Engineer: The target is the fungal N-terminal domain-containing protein from the Colletotrichum gloeosporioides species complex.

Target sequence: MEVVGAVSSFIAISQALVAGRHIVNVLRDIPKIGSELQSLDFEIQSLASAVKAAEKQQYISRGRQAESLDLKLAKERLEKTVEGLQNLHRRVTRTDEDGNVKARKTRCLFLQKDLADCRDKIRDARDTLHLVLMNMNLEETTCVERHPQKDVHKC

Starting nanobody: EVQLVESGGGLVQAGGSLRLSCAASGRTDSINDMGWFRQAPGKERTFVARIVLPFGTTYYADSVKGRFTISRDNAKNTVYLQMNSLKPEDTAIYYCAAVGNDNPNNTFQYWGQGTQVTVSS

Here is the predicted structure of the unmutated complex.
């Protein structure tokens, strides 16, 4: 394993997801997969938005010092989801002679399934992240209501 | 707003190796892909290698597959082109290039000034 060994930041994850829309652009002209591509693109954008919200929440509420276990596990799941998108990208793309990225000439039957599987994993990762963010927001709101005169950062 | 600076070019004997570097500066958060092109005297610029920076996916022209490797240093916004088993036909000006975040065609739009690579027989 040649990975750096540290869990990626939300910034890095968000940047990778935005770059992952590259798959949708490359495959858009392939017939009979438009529905799968639209669904995948929607879920990528939705997850990217959720990751940006998580990044902002982490920066505002507790700084970089105290990351909850739930948030760390959410980051690890997101990293695996990005790896899945990276693997899909590698399997379905090639370059032409001019260096432009194109779809591989592969059997389209497997492409529909691969796109759907990737979309489902992205959707699941987004739903999990939303739940973690909702619990963090609820905890922060409850803490402020109970201790209105205390520094919010110490709750 | 993105600037690309190549380095590492030079003269090398056939069969030798050379490593090119390309440092990106400016609005580097707006770059998705980086790559290398080359232009031999009197010829059009041709594709050599491309890397998708966040993903690490790499692509190569057929003429360099197995001999050239593109890689990145995420911490420095720098990409490298390791060129092994060099041939006289690899002689060219090598250009670094980059693709911006909001380029819908995913085509290269930023270019460096180039670095000369000369392979003697």

Analyst: Every structure, gain, loss and tie discussed here is computed rather than measured.

Engineer: Numbering sequentially along each chain, what does N101S do in the binder's CDR3?

Analyst: N101 has no lasting contact with the target. The variant scores about level with the starting design, so the edit is not kept. Serine makes no lasting contact either, which probably explains why exchanging these small polar residues matters little.

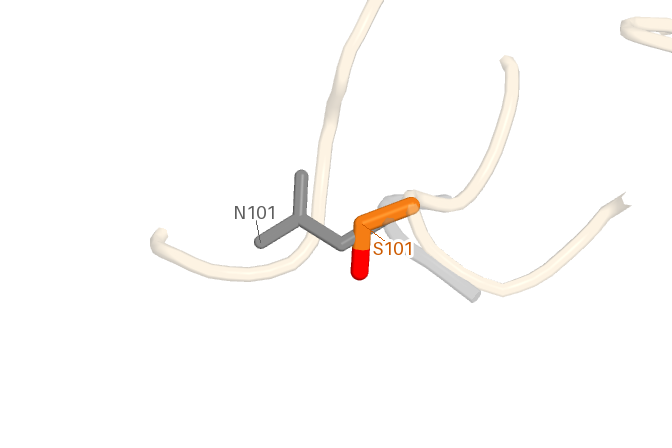
Binder edit N101S, with the old side chain gray and the new one orange; target residues are blue in close-ups, but none is near enough to appear here. Each close-up shows one of several predicted models, with close polar atoms joined by dashes; only those that persist from model to model count as bonds in the text.

Engineer: What about F55Y in CDR2?

Analyst: F55 rests against the target's helical residues G20, L85, Q86 and H89, and its backbone hydrogen-bonds to Q86. The variant scores above the start and becomes the best design so far. Y55 hydrogen-bonds to the backbone of target A16 and G20, lies against A16, A19, Q86 and H89, and keeps the bond to Q86. Binder T57 loses its hydrogen bond to target H89. The likely benefit is that tyrosine preserves aromatic packing while its hydroxyl reaches the target's backbone.

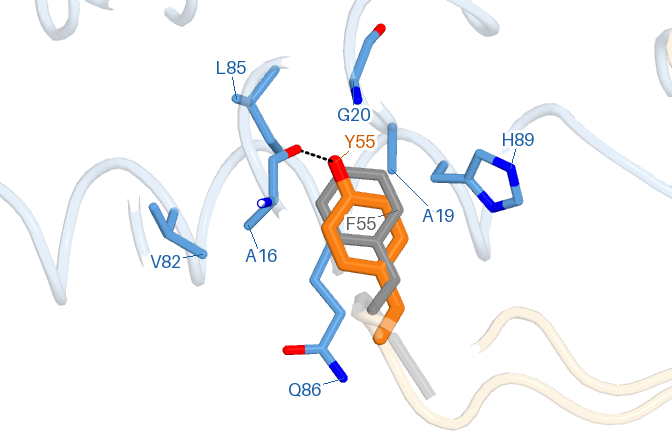
Binder edit F55Y among target residues including A16, G20, Q86 and H89.

Engineer: With Y55 in place, how do Y59S and N101D fare together?

Analyst: Y59, in CDR2, hydrogen-bonds to target T93 and lies along R94 and T95 in a strand, while binder N101 only grazes target V18. The pair scores far below the best design so far. S59 touches and hydrogen-bonds to target T95, but the contacts with T93 and R94 are gone, and D101 has no stable partner. Losing the ring's coverage of the strand is a plausible cause, though the added negative charge could contribute.

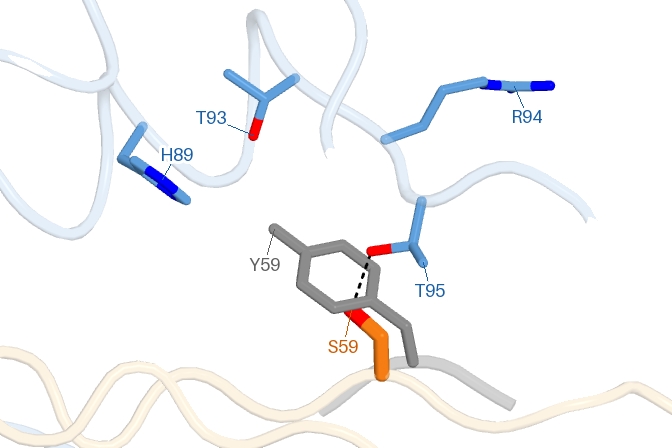
Binder edit Y59S beside target H89, T93, R94 and T95.

Engineer: And Y55Q with G100T in CDR3?

Analyst: Y55 bridges the target helices, bonding to A16, G20 and Q86, whereas binder G100 makes no consistent contact. This variant scores far below the F55Y design. It has no reliable predicted placement, so its contacts are unknown. Glutamine can hydrogen-bond but lacks a broad ring, and threonine may restrict a loop that glycine leaves flexible. Either edit could be responsible.

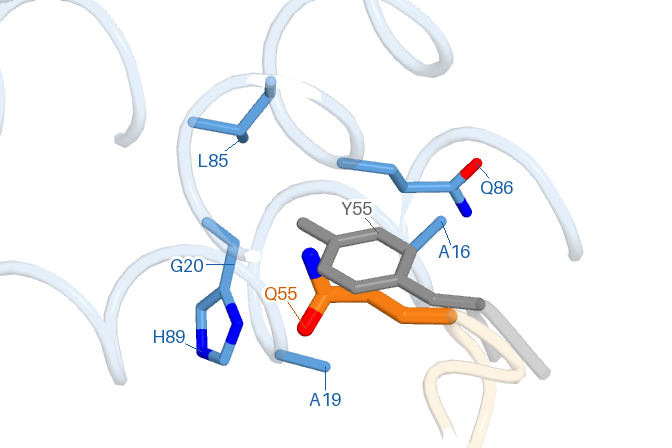
Binder edit Y55Q with target residues including A16, G20, Q86 and H89.

Engineer: What happens with R50F and T57Y, both in CDR2?

Analyst: R50 hydrogen-bonds to the backbone of target G99 and leans on V101. Binder T57 just brushes target H89. Together the edits score far below the best design so far, and the arrangement of the complex is uncertain. Phenylalanine cannot supply arginine's hydrogen bond, and tyrosine may crowd position 57, but these effects cannot be separated.

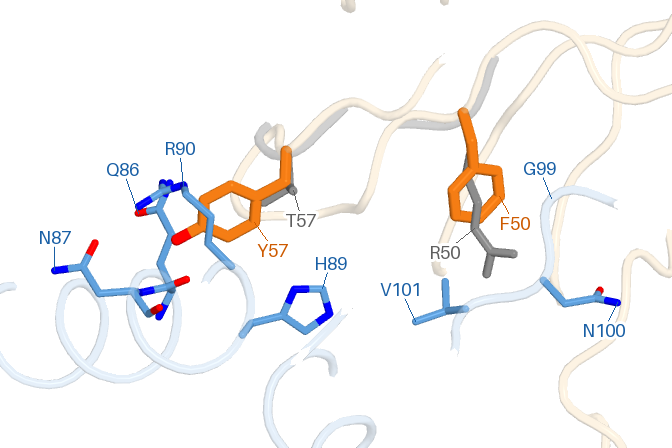
Binder edits R50F and T57Y laid onto the earlier design's pose, near target H89, R90, G99 and V101.

Engineer: How about R50Y alone?

Analyst: This replaces the same contacts with target G99 and V101. It scores far below the best design so far, with no dependable pose. Here the loss belongs to position 50. Tyrosine can donate a hydrogen bond, but its rigid, neutral ring probably cannot present a donor as arginine does.

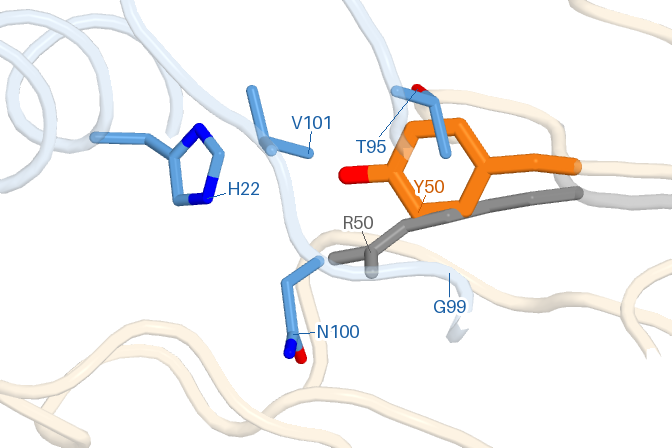
Binder edit R50Y with target H22, T95, G99, N100 and V101.

Engineer: What does Y55H do?

Analyst: The tyrosine sits against target A16, A19, Q86 and H89 and bonds to the backbone of A16 and G20. Histidine scores far below it. No trustworthy placement emerges, but a smaller, more polar ring may be unable to span the helices in the same way.

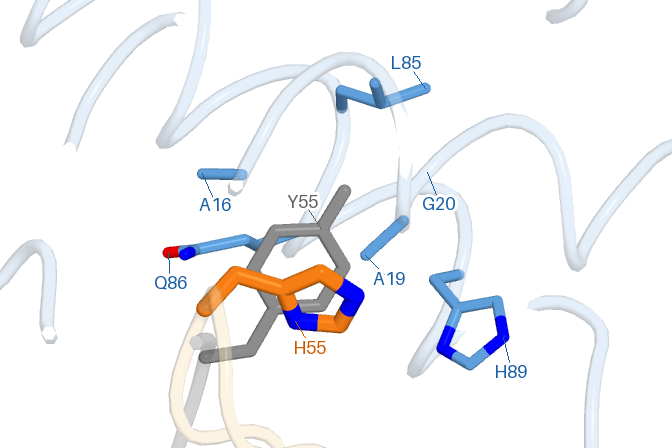
Binder edit Y55H among target A16, A19, G20, L85, Q86 and H89.

Engineer: Suppose R50N comes with N103D in CDR3?

Analyst: R50 engages target G99 and V101, and binder N103 has no regular partner. The combination scores far below the best design so far and cannot be placed with confidence. Asparagine may be too short to reach the target loop, although the new charge at binder position 103 cannot be ruled out.

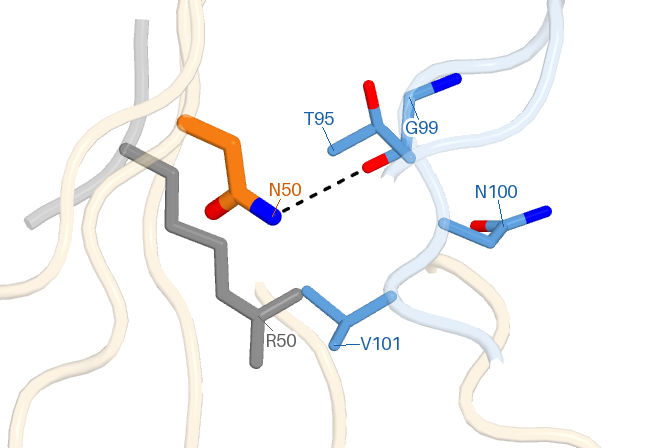
Binder edit R50N near target T95, G99, N100 and V101.

Engineer: And R50W with its CDR2 neighbor V52Y?

Analyst: Alongside R50's contacts with target G99 and V101, binder V52 makes only glancing contact with target H89. This variant scores far below the best design so far, which still carries only F55Y. Its pose is unresolved. The bulky rings might crowd the interface, or losing arginine might be enough.

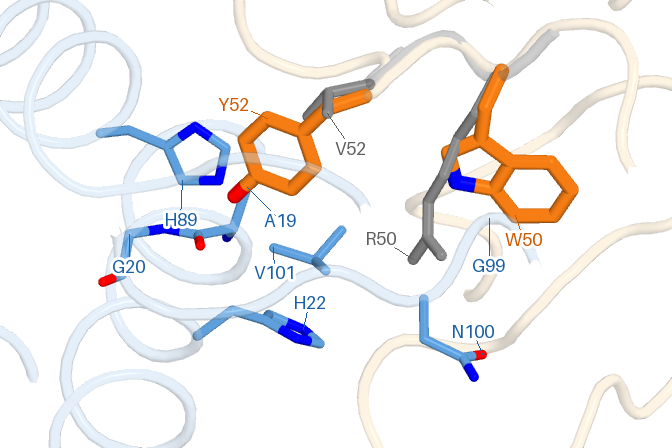
Binder edits R50W and V52Y laid onto the earlier design's pose, with target residues including H22, H89, G99 and V101.

Engineer: What about Y55E?

Analyst: It replaces the ring lying against target Q86 and H89 and the hydroxyl reaching toward A16 and G20. Glutamate scores far below tyrosine, leaving no convincing pose. A carboxylate is costly to bury and normally cannot donate a hydrogen bond to a backbone carbonyl, so it probably suits this site poorly.

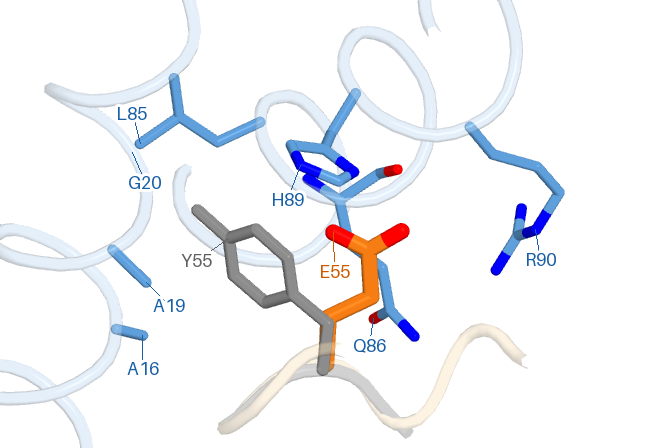
Binder edit Y55E laid onto the earlier design's pose, near target A16, G20, Q86 and H89.

Engineer: How does V52N fare by itself?

Analyst: Valine only skims target H89. With asparagine, the variant scores above the best design so far, and V52N is carried forward with F55Y. N52 settles against target H89, and binder T57 regains its hydrogen bond to that histidine. Binder Y55 adds packing with target I23, and binder Y59 with target T93, while binder P54 loses contact with target Q15 and A16. A small polar residue may let CDR2 sit more snugly around the histidine.

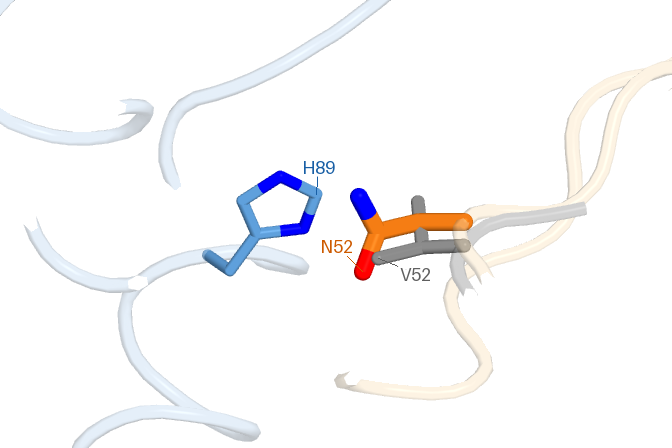
Binder edit V52N beside target H89.

Engineer: On that background, what does Y59H do?

Analyst: Y59 now covers target T93, R94, T95 and V101 and hydrogen-bonds to T93. The histidine variant scores far below the best design so far. Its placement is too uncertain to give contacts, but the smaller ring may cover too little of the strands or fall short of that bond.

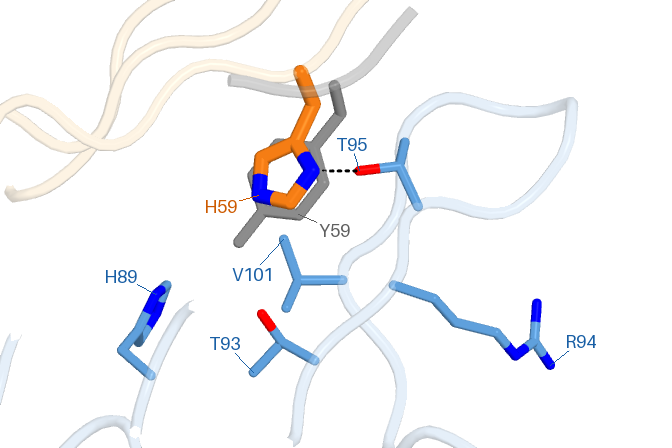
Binder edit Y59H with target H89, T93, R94, T95 and V101.

Engineer: And Y55K?

Analyst: Here Y55 nestles among target A16, A19, G20, I23, L85, Q86 and H89, still bonding to the backbone of A16 and G20. Lysine scores far below it and yields no reliable pose. Lysine has length, but a flexible, charged chain is probably a poor substitute for a flat ring in these largely nonpolar surroundings.

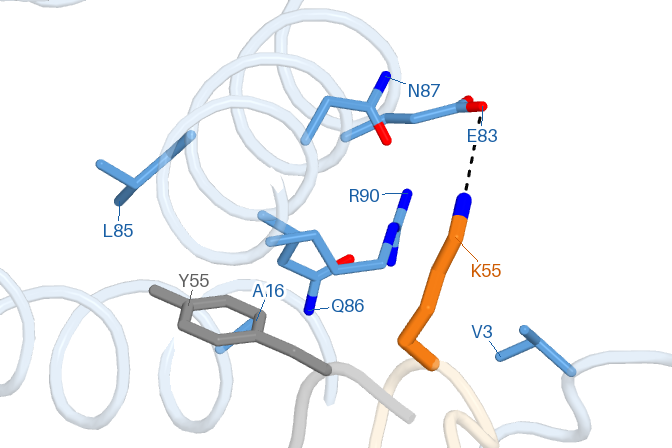
Binder edit Y55K with target residues including A16, E83, L85 and Q86.

Engineer: What comes of Y59W together with N105Q in CDR3?

Analyst: Y59 bonds to target T93 and lies across T93, R94, T95 and V101, while binder N105 has no persistent contact. The variant scores about the same as the best design so far, and neither edit is kept. W59 preserves those contacts, including the hydrogen bond, and also touches target H89. Binder Q105 stays unengaged. This suggests that another large aromatic with a donor can serve at 59, though the edit is not tested alone.

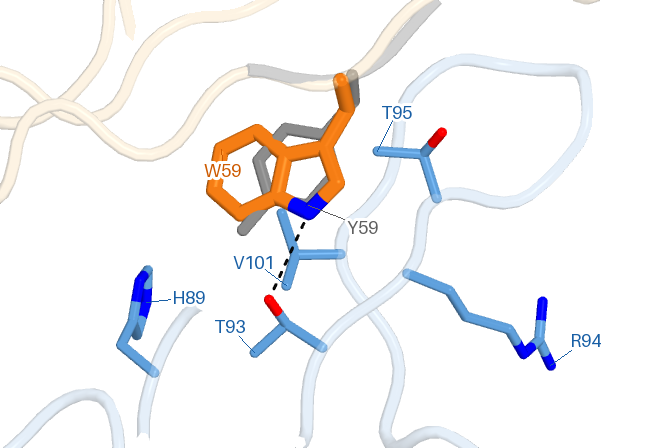
Binder edit Y59W against target H89, T93, R94, T95 and V101.

Engineer: How about R50K?

Analyst: Arginine supplies the bond to the target's G99 backbone and the contact with V101. Lysine scores far below it, and the complex has no well-defined pose. Positive charge alone therefore seems insufficient. Arginine's longer reach and flat guanidinium group probably matter.

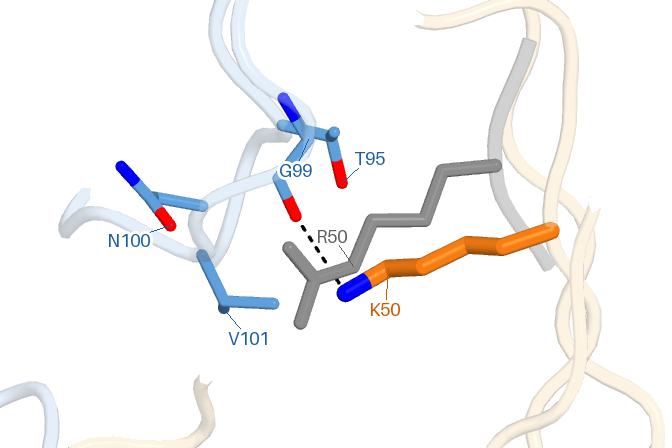
Binder edit R50K near target T95, G99, N100 and V101.

Engineer: What do N101S and P104Y do together in CDR3?

Analyst: N101 lightly brushes target H22, and binder P104 has no sustained contact. The pair scores above the best design so far, and both edits are kept. S101 makes a backbone hydrogen bond to target H22. Binder Y104 lies against target R21, H22 and N25, with a backbone hydrogen bond to N25. Elsewhere, binder P54 regains target Q15 and A16, while N32 in CDR1 loses its hydrogen bond to target H22. The gain plausibly comes from CDR3 engaging this helix. N101S alone is neutral in the starting design, but that is a different background, so neither edit gets sole credit.

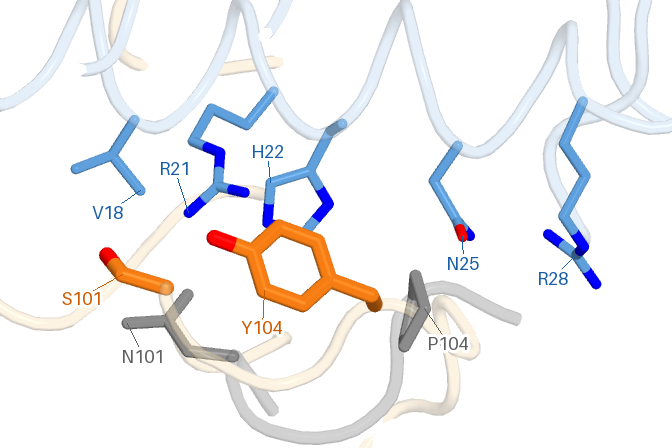
Binder edits P104Y and N101S with target V18, R21, H22, N25 and R28.

Engineer: Which design is best overall?

Analyst: The one carrying V52N, F55Y, N101S and P104Y. It scores far above the start, and its interface is predicted with confidence.

Final sequence: EVQLVESGGGLVQAGGSLRLSCAASGRTDSINDMGWFRQAPGKERTFVARINLPYGTTYYADSVKGRFTISRDNAKNTVYLQMNSLKPEDTAIYYCAAVGSDNYNNTFQYWGQGTQVTVSS

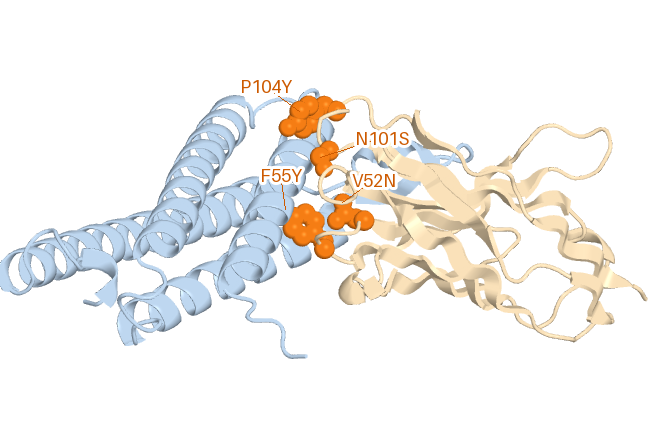
The whole final complex, with the target pale blue, the binder pale orange and the side chains that differ from the start as orange spheres.

Engineer: So what does this target want from a binder?

Analyst: The predictions favor an interface carried by CDR2 positions 50, 55 and 59. At 50 they favor arginine, reaching the backbone of target G99. At 55 they favor tyrosine, packing between the helices and bonding to the backbone of target A16 and G20. At 59 they favor a large aromatic that covers the strands and bonds to target T93, either tyrosine or apparently tryptophan.

Around that core, the preferred design sets the small polar N52 and T57 against target H89, and pairs S101 with Y104 along the target helix bearing H22 and N25. Binder N32, F47 and P54 add modelled packing, but no variant tests them.

For predicted binding, avoid replacing R50, even with lysine, putting histidine or a charged residue at 55, or shrinking the ring at 59. Shape and hydrogen-bond reach appear to matter together at these positions, and keeping only the charge or only a ring falls short.